User: The target is liver fatty acid binding protein from Plakobranchidae: MNPAFFGTWKLDKSRSTGKEAFAKAMGVPDEKFAIFDKLELTVTIAPEGSDYKYGFEFAGGPTTQSTSYIVTIGKPIEVTALDGSKAELVLNVEGDTVKESYTTDRGNWTTTRTVSGNEMTLVSVAGDAKLTQVLVKA

The starting binder is a nanobody: QWQLVESGGGLVQAGGSLRLSCTASGFTLSKYLNGWYRQTAGNEREWVAFILIKGLAVYADSVKGRFTISRDNAKNTVYLQMNSLKPEDTAVYYCAAGKLFDTDYDHWGQGTPVTVSS

Folding the sequences together gives this model.
């Protein structure tokens, strides 16, 4: 993995596009969509021997929820969504690009990560729906 | 049987406080997303607050800073502390529990009415 991915990254919600369409493609009801608009996300990526440690912190004002995973390239791992539901993640590296495949019993998506300077761009695809997010290095 | 029962509603003057309770029976509340909604006559239910499995709380803009959602896992109960109440907060308040990706919550309470007088 390109070392440019390592560090602490904060989601800039003002630069996200396609959130509503992607949420609908994933089966998120309209009334629950508002949760995604209120959450702040911080992602930490670090080397862990030959593996990688991914940390996720969600914040809703004074309260936070954090989790982390050790990811081996090409090896499926179980990850847990905010509501306790499970997904399978397979992470692959293609040059300077990180590609993540998520499989759930309610829908699948892929996320492609690229880095330029202090910005990481995430492009998530589920069927025809596309979510673009920008994380800024903290 | 999965049940949610709200309590603690009533009449209160503007600027006052109420604490709503919602007790689950037949299932473990903390394994689900828990939320409070409210509804006025002739309107759709409106989201008020959610608490996630590990205690992350999220609020609608209209109540942020005034309302606090919390959960007592030992009592299988979720609370809504409502401070600095306004007449606009007058509604029937509903407790809900479910998954993020469901089209509906699995369970809803019967509702508890709250009236805020000016």
């Amino acid at each position: 993995m390109n070392p440019a991915f390592f560090g602490t990254w904060k989601l800039d919600k003002s630069r996200s596009t396609g959130k509503e369409a992607f949420a609908k493609a994933m089966g998120v009801p309209d009334e629950k969509f508002a949760i995604f608009d209120k959450l702040e996300l911080t992602v930490t990526i670090a080397p862990e021997g030959s593996d990688y440690k991914y940390g996720f912190e969600f914040a809703g004002g004074p309260t936070t929820q954090s989790t982390s995973y050790i990811v081996t390239i090409g090896k499926p791992i179980e990850v847990t969504a905010l509501d306790g539901s499970k997904a399978e993640l397979v992470l692959n590296v293609e040059g300077d690009t990180v590609k993540e495949s998520y499989t759930t019993d309610r829908g699948n998506w892929t996320t492609t990560r690229t880095v330029s300077g202090n910005e990481m761009t995430l492009v998530s695809v589920a069927g025809d729906a596309k979510l673009t997010q920008v994380l800024v290095k903290a | 049987q999965w049940q949610l029962v709200e309590s603690g509603g009533g009449l209160v003057q503007a600027g006052g406080s109420l604490r709503l309770s919602c007790t689950a029976s037949g299932f473990t509340l903390s394994k689900y997303l828990n939320g409070w909604y409210r509804q006025t006559a002739g309107n759709e239910r409106e989201w008020v607050a959610f608490i996630l499995i590990k205690g992350l709380a999220v609020y609608a803009d209209s109540v942020k800073g005034r309302f606090t959602i919390s959960r007592d896992n030992a009592k299988n109960t979720v609370y809504l502390q409502m401070n600095s109440l306004k007449p606009e907060d007058t509604a029937v308040y509903y407790c809900a529990a479910g998954k993020l990706f469901d089209t509906d919550y699995d369970h809803w309470g019967q509702g508890t009415p709250v009236t805020v007088s000016s």

Where do they meet?

Reply: The nanobody covers a helical stretch of the target, including Lys32, Ile35 and Phe36, and nearby loops and strands around Gln65, Leu82 and Asp83. It uses CDR2, CDR3 and framework residues such as Tyr37 and Trp47. Numbering is sequential along each chain, with no antibody scheme. All structures and binding effects here come from computation rather than measurement.

User: What does p.Lys31His do in CDR1?

Reply: Predicted affinity is about level, so the starting design remains the incumbent, the best so far. Lysine only grazes target Asp83, and histidine finds no lasting partner, suggesting a peripheral position. Elsewhere, binder Phe50 gains target Phe36, while target Lys32 trades packing with binder Tyr105 for a salt bridge to binder Asp106.

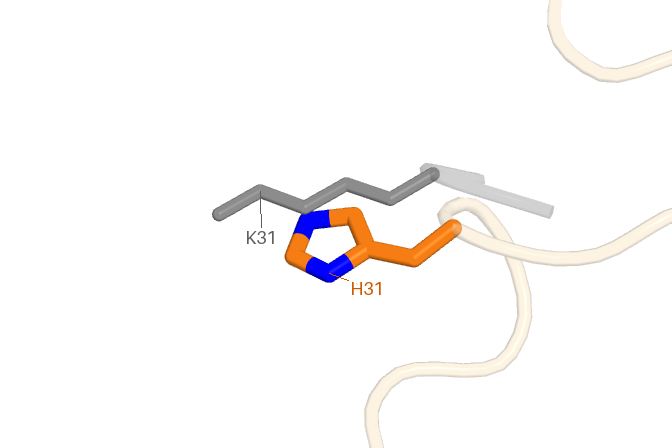
The p.Lys31His site, with the old side chain gray and the new orange; target residues, blue in close-ups, are too distant to appear. In every panel, a dashed line is a polar contact in that particular model; the discussion ignores those that don't recur across predictions.

User: And p.Leu52Ser in CDR2?

Reply: Predicted affinity falls sharply. The incumbent's leucine rests against target Leu82, whereas the mutant cannot be placed reliably. Small, polar serine probably gives up a useful hydrophobic contact.

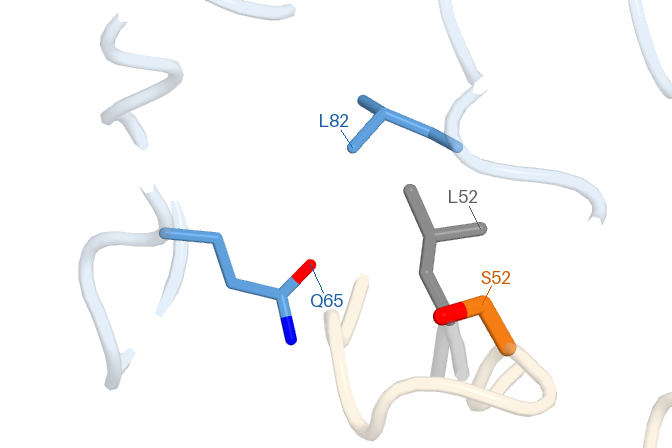
The p.Leu52Ser site with target Gln65 and Leu82.

User: What about reversing a CDR3 charge with p.Lys99Asp?

Reply: There is little change in predicted affinity, and the incumbent stays. Lysine has a backbone hydrogen bond with target Lys32, while aspartate makes no consistent contact. Binder Ile53 also loses its packing, and Leu100 its backbone bond, with target Asp83. These interactions appear dispensable here.

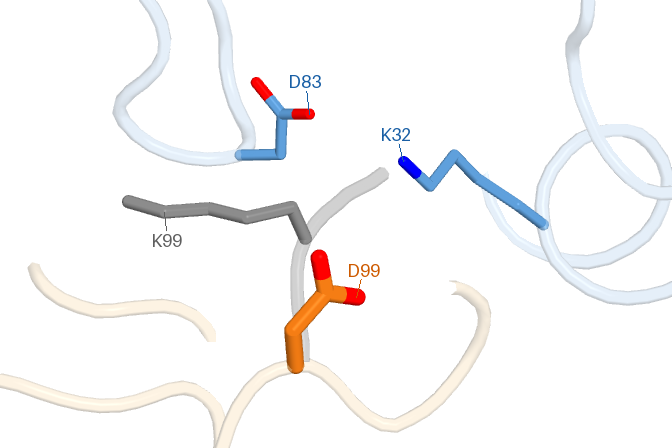
The p.Lys99Asp site with target Lys32 and Asp83.

User: How does p.Leu56Lys fare in CDR2?

Reply: Predicted affinity falls. Leucine nestles among target Leu39, Phe58, Ala59 and Thr63 through Gln65, and the mutant has no dependable pose. A long, charged side chain may fit poorly into this partly hydrophobic patch.

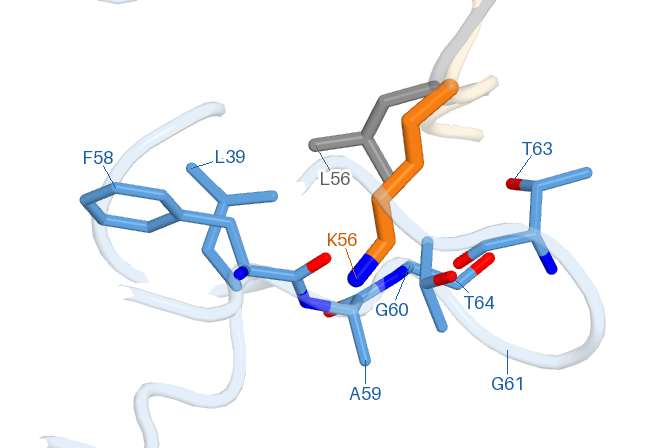
The p.Leu56Lys variant laid onto the earlier pose, near target Leu39, Phe58 and Thr63.

User: What happens with p.Leu100Asp in CDR3?

Reply: It brings a fall in predicted affinity. Leucine lies against target Lys32, Phe36 and Asp83, with a backbone hydrogen bond to the last. The mutant's placement is uncertain, but a carboxylate would plausibly be unwelcome beside an aromatic ring and another acid.

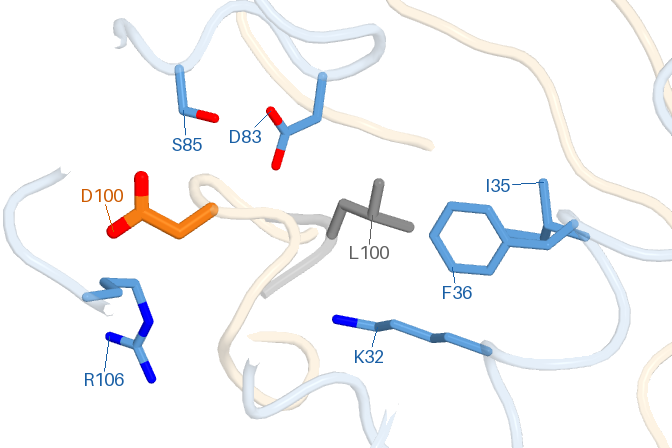
The p.Leu100Asp variant overlaid on the earlier pose, with target Lys32, Phe36 and Asp83.

User: And p.Lys54Asn + p.Lys99Trp + p.Asp102Trp, spanning CDR2 and CDR3?

Reply: Predicted affinity falls steeply. In the incumbent, Lys54 contacts target Gln65, Lys99 bonds to target Lys32, and Asp102 skims target Gly27, Pro29 and Lys32. No convincing pose emerges for the mutant. Two bulky tryptophans might disturb CDR3, but this trial cannot separate the three mutations.

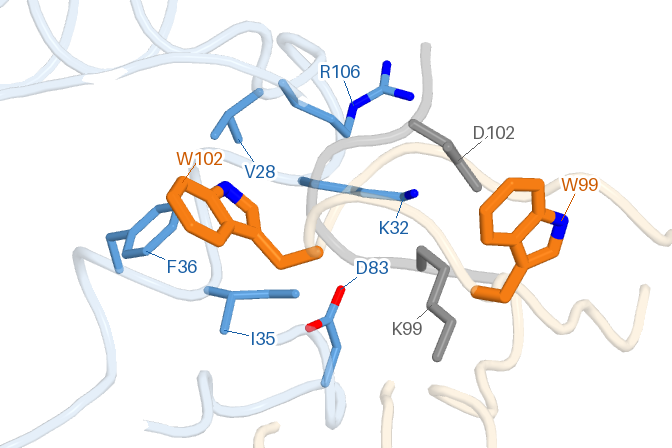
The p.Lys99Trp and p.Asp102Trp sites laid onto the earlier pose, with target Val28, Lys32 and Asp83.

User: What does p.Leu56Met give?

Reply: With methionine, predicted affinity falls. Leucine's contacts around target Leu39 and Phe58 give way to an unresolved binding mode. Since uncharged methionine shares lysine's outcome, length and flexibility may be the common difficulty.

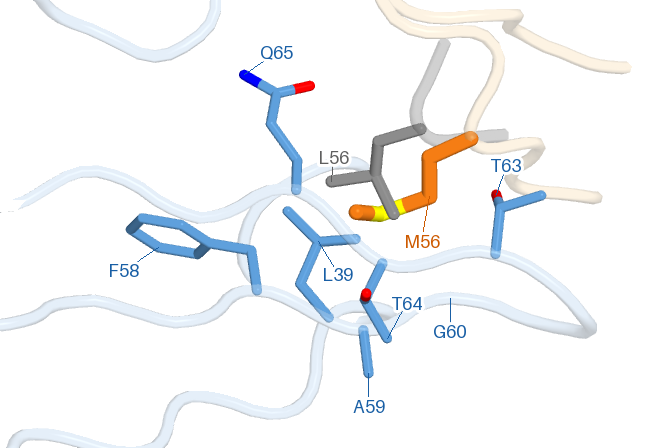
The p.Leu56Met site with target Leu39, Phe58 and Gln65.

User: How about p.Phe101Tyr in CDR3?

Reply: Predicted affinity rises, making this the incumbent. The ring keeps its contacts with target Val28 and Arg106 and adds Gly27, so the hydroxyl may usefully extend its reach along that loop. Binder Asp106 also gains a salt bridge to target Lys32, while binder Tyr105 leaves that lysine and binder Leu100 loses its backbone bond to target Asp83.

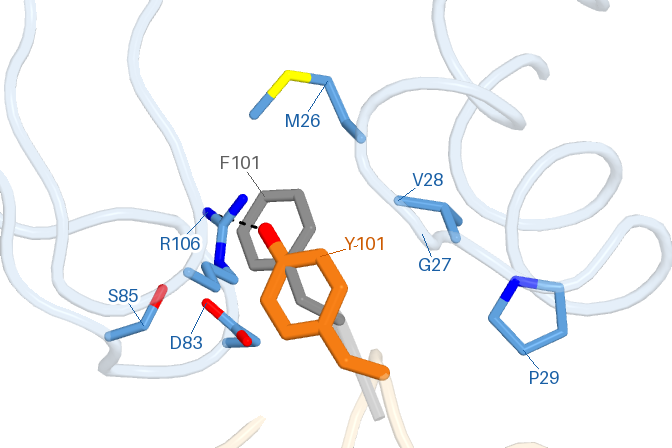
The p.Phe101Tyr site with target Gly27, Val28 and Arg106.

User: On that background, what does p.Leu100Glu do?

Reply: A large fall in predicted affinity follows. Leucine touches target Val28, Lys32, Phe36 and Asp83, while the glutamate variant has no trustworthy placement. As with aspartate, the likely cost is lost hydrophobic packing and added negative charge near target Asp83.

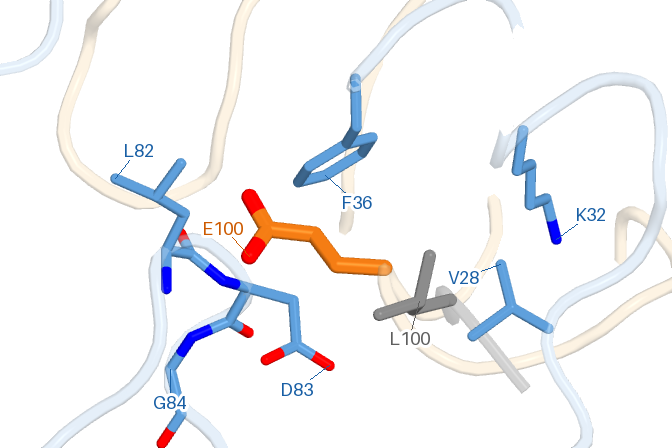
The p.Leu100Glu variant laid onto the earlier pose, with target Val28, Phe36 and Asp83.

User: And p.Leu52Phe?

Reply: Predicted affinity rises, and Phe52 joins Tyr101 in the incumbent. Leucine reaches target Phe36 and Leu82; phenylalanine keeps both and adds Leu39. The larger ring seems to fill this hydrophobic patch better, consistent with the loss on shrinking to serine. Nearby, binder Leu56 gains target Leu82, and binder Val58 loses target Ile35.

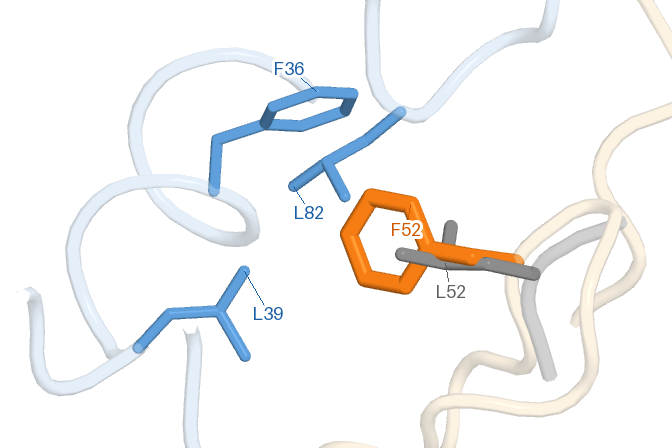
The p.Leu52Phe site with target Phe36, Leu39 and Leu82.

User: What comes of p.Leu56Ala?

Reply: Predicted affinity holds roughly steady, so the incumbent keeps leucine. Alanine retains only target Thr64 and Gln65 from leucine's broad patch, but binder residues 54, 55 and 56 each gain a backbone hydrogen bond to Gln65. These may offset the lost packing, with alanine allowing an approach that lysine and methionine do not.

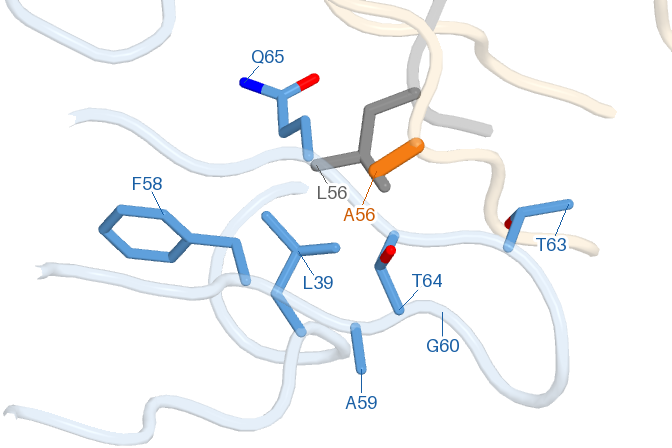
The p.Leu56Ala site with target Phe58, Thr64 and Gln65.

User: How does p.Leu100Val compare?

Reply: Here predicted affinity falls. Valine still meets target Phe36 and Asp83 but misses leucine's contacts with Val28 and Lys32. Being hydrophobic is apparently insufficient at this position without leucine's reach.

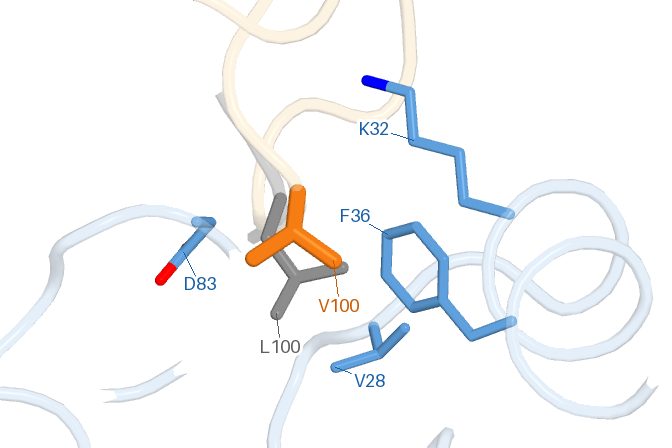
The p.Leu100Val site with target Val28, Lys32, Phe36 and Asp83.

User: What about p.Lys54Gly + p.Gly55Thr + p.Leu56Ala in CDR2?

Reply: Predicted affinity rises, and all three enter the incumbent. Binder position 54 exchanges packing against target Gln65 for a backbone hydrogen bond. Where glycine only brushes target Thr63, binder Thr55 makes backbone bonds to Thr63 and Gln65 and bonds to the backbone of Thr64. Binder Ala56 gives up leucine's broad packing but touches and bonds to Gln65.

Binder Ile53 also gains packing and a backbone-to-backbone bond with target Leu82, and binder Phe50 gains target Phe36, though binder Ala57 loses its bond to Thr63. Alanine alone is about neutral, so the gain seems to need one or both neighboring mutations, perhaps to settle the loop against the target.

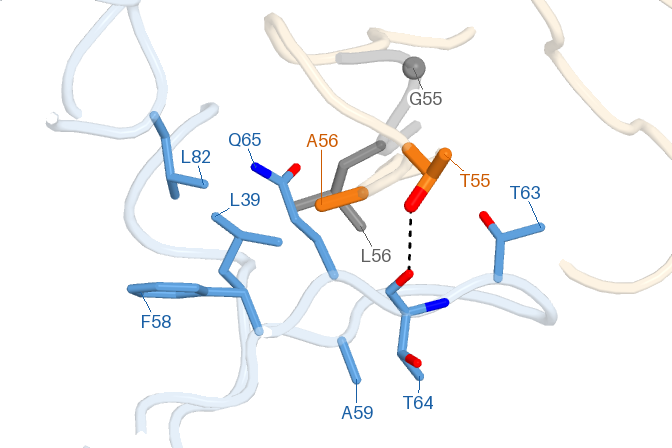
The p.Gly55Thr and p.Leu56Ala sites with target Thr63, Thr64 and Gln65.

User: And p.Thr55Gly + p.Ala57Thr + p.Tyr105Asp, across CDR2 and CDR3?

Reply: Together they make predicted affinity fall. Binder Gly55 keeps the bond to target Gln65 but loses those to Thr63 and Thr64, and binder Asp105 lacks tyrosine's contact with target Lys32. Binder Thr57 forms backbone bonds with target Gly61 and Thr63, which alanine only skims. Other contacts shift both ways, including losses at binder Tyr37, Phe50 and Tyr59. No single mutation can be blamed.

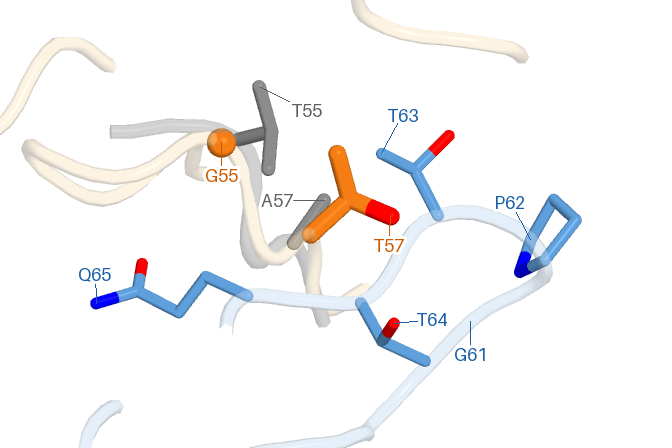
The p.Thr55Gly and p.Ala57Thr sites with target Gly61, Thr63 and Gln65.

User: What does p.Asp102Trp do alone?

Reply: Predicted affinity falls a long way. The incumbent's aspartate has a backbone hydrogen bond to target Lys32, and the mutant cannot be positioned with confidence. A small acidic residue probably suits that lysine's surroundings better than a bulky ring. This may also contribute to the earlier triple mutant's fall, although the background differs.

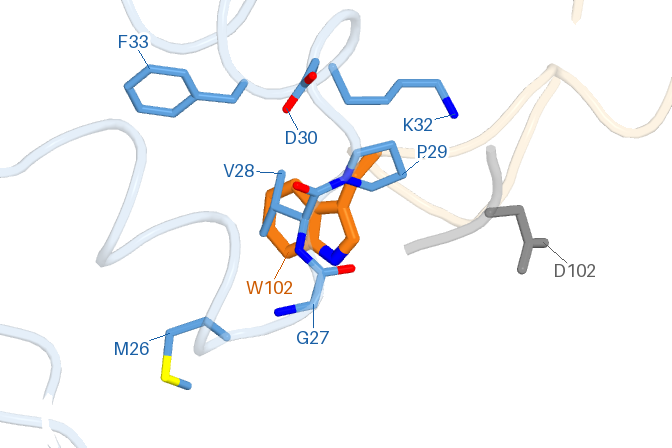
The p.Asp102Trp variant overlaid on the earlier pose, with target Gly27, Pro29 and Lys32.

User: How about p.Ile53Gly in CDR2?

Reply: The fall in predicted affinity is large. Isoleucine packs against target Leu82 and Asp83 and pairs its backbone with Leu82. With glycine, the binder adopts a different pose, leaving this residue in glancing contact with target Gly60 through Pro62. Isoleucine may therefore help anchor the loop.

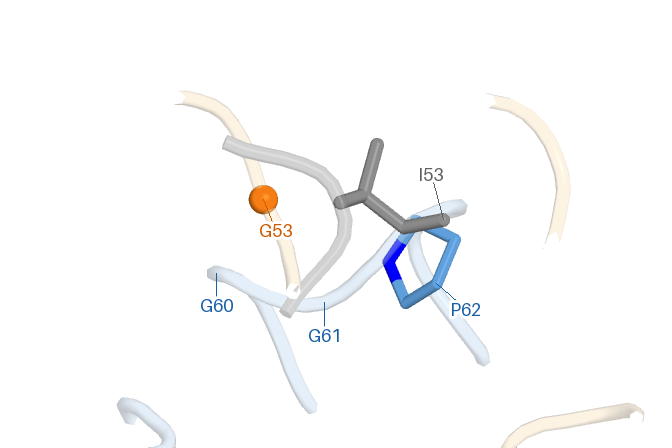
The p.Ile53Gly site with the old binder laid onto the new pose, beside target Gly60, Gly61 and Pro62.

User: What follows from p.Ile53Tyr + p.Val58Ile + p.Tyr59His, all in CDR2?

Reply: Predicted affinity falls markedly. Binder Tyr53 keeps the backbone bond to target Leu82, but its packing shifts from Leu82 and Asp83 to Asp83 and Gly84. Binder Ile58 adds target Gly60, while binder His59 loses tyrosine's contacts with target Gly61 and Pro62. A backbone bond to target Thr63 passes from binder Thr55 to Ala57. Lost packing could matter, but this trial isolates no cause.

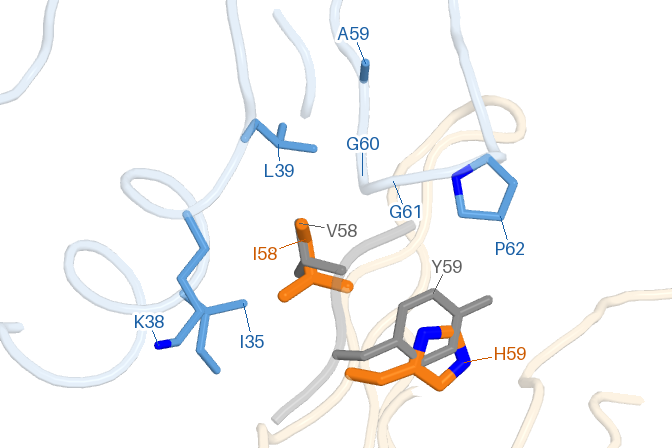
The p.Val58Ile and p.Tyr59His sites with target Lys38, Leu39, Gly61 and Pro62.

User: And p.Val58Ile by itself?

Reply: Predicted affinity again falls sharply, so this mutation could account for the preceding result. Isoleucine keeps valine's contacts with target Lys38 and Leu39 and adds Ile35 and Gly60. The contacts do not explain the fall, though crowding is possible.

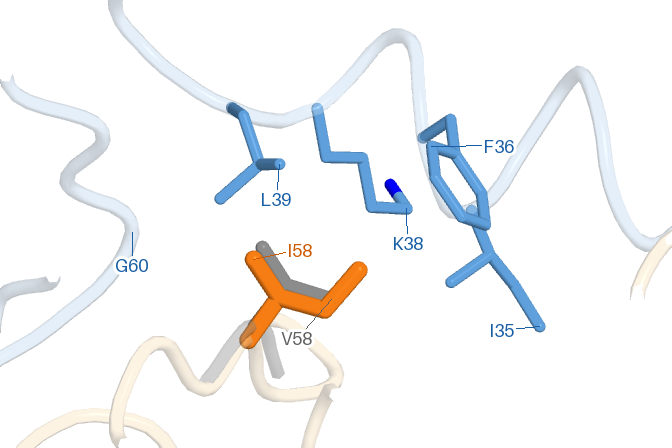
The p.Val58Ile site with target Ile35, Lys38, Leu39 and Gly60.

User: Which design is best overall?

Reply: The incumbent carrying p.Leu52Phe + p.Lys54Gly + p.Gly55Thr + p.Leu56Ala + p.Phe101Tyr, whose predicted affinity is far above the start and whose interface is confidently modelled. Its sequence is: QWQLVESGGGLVQAGGSLRLSCTASGFTLSKYLNGWYRQTAGNEREWVAFIFIGTAAVYADSVKGRFTISRDNAKNTVYLQMNSLKPEDTAVYYCAAGKLYDTDYDHWGQGTPVTVSS

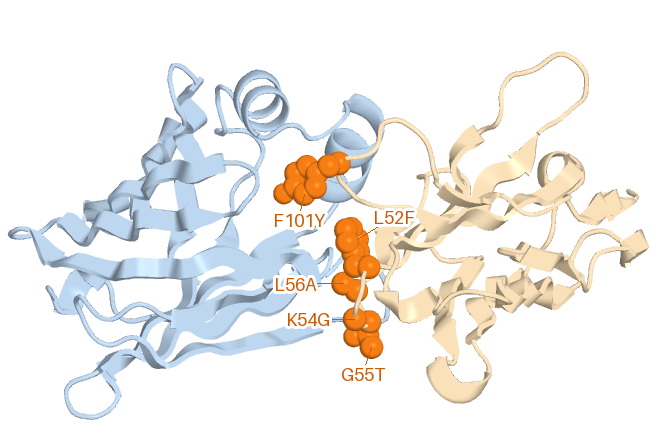
The final complex, with the target pale blue, the binder pale orange and side chains that differ from the start as orange spheres.

User: What does this target want from a binder?

Reply: The predictions favor hydrophobic side chains of particular sizes: binder Phe52 against target Phe36, Leu39 and Leu82, binder Ile53 against target Leu82 and Asp83, binder Val58 beside target Lys38 and Leu39, and binder Leu100 spanning target Val28, Phe36 and Asp83. Around these, they favor binder Gly54, Thr55 and Ala56 as a group, hydrogen bonding along target Thr63 through Gln65, and binder Tyr101 reaching target Gly27.

In the binder, they argue against serine at 52, glycine at 53, long flexible side chains at 56, isoleucine at 58, acids or valine at 100, and tryptophan at 102. Positions 31 and 99 appear more forgiving, at least of histidine and aspartate respectively.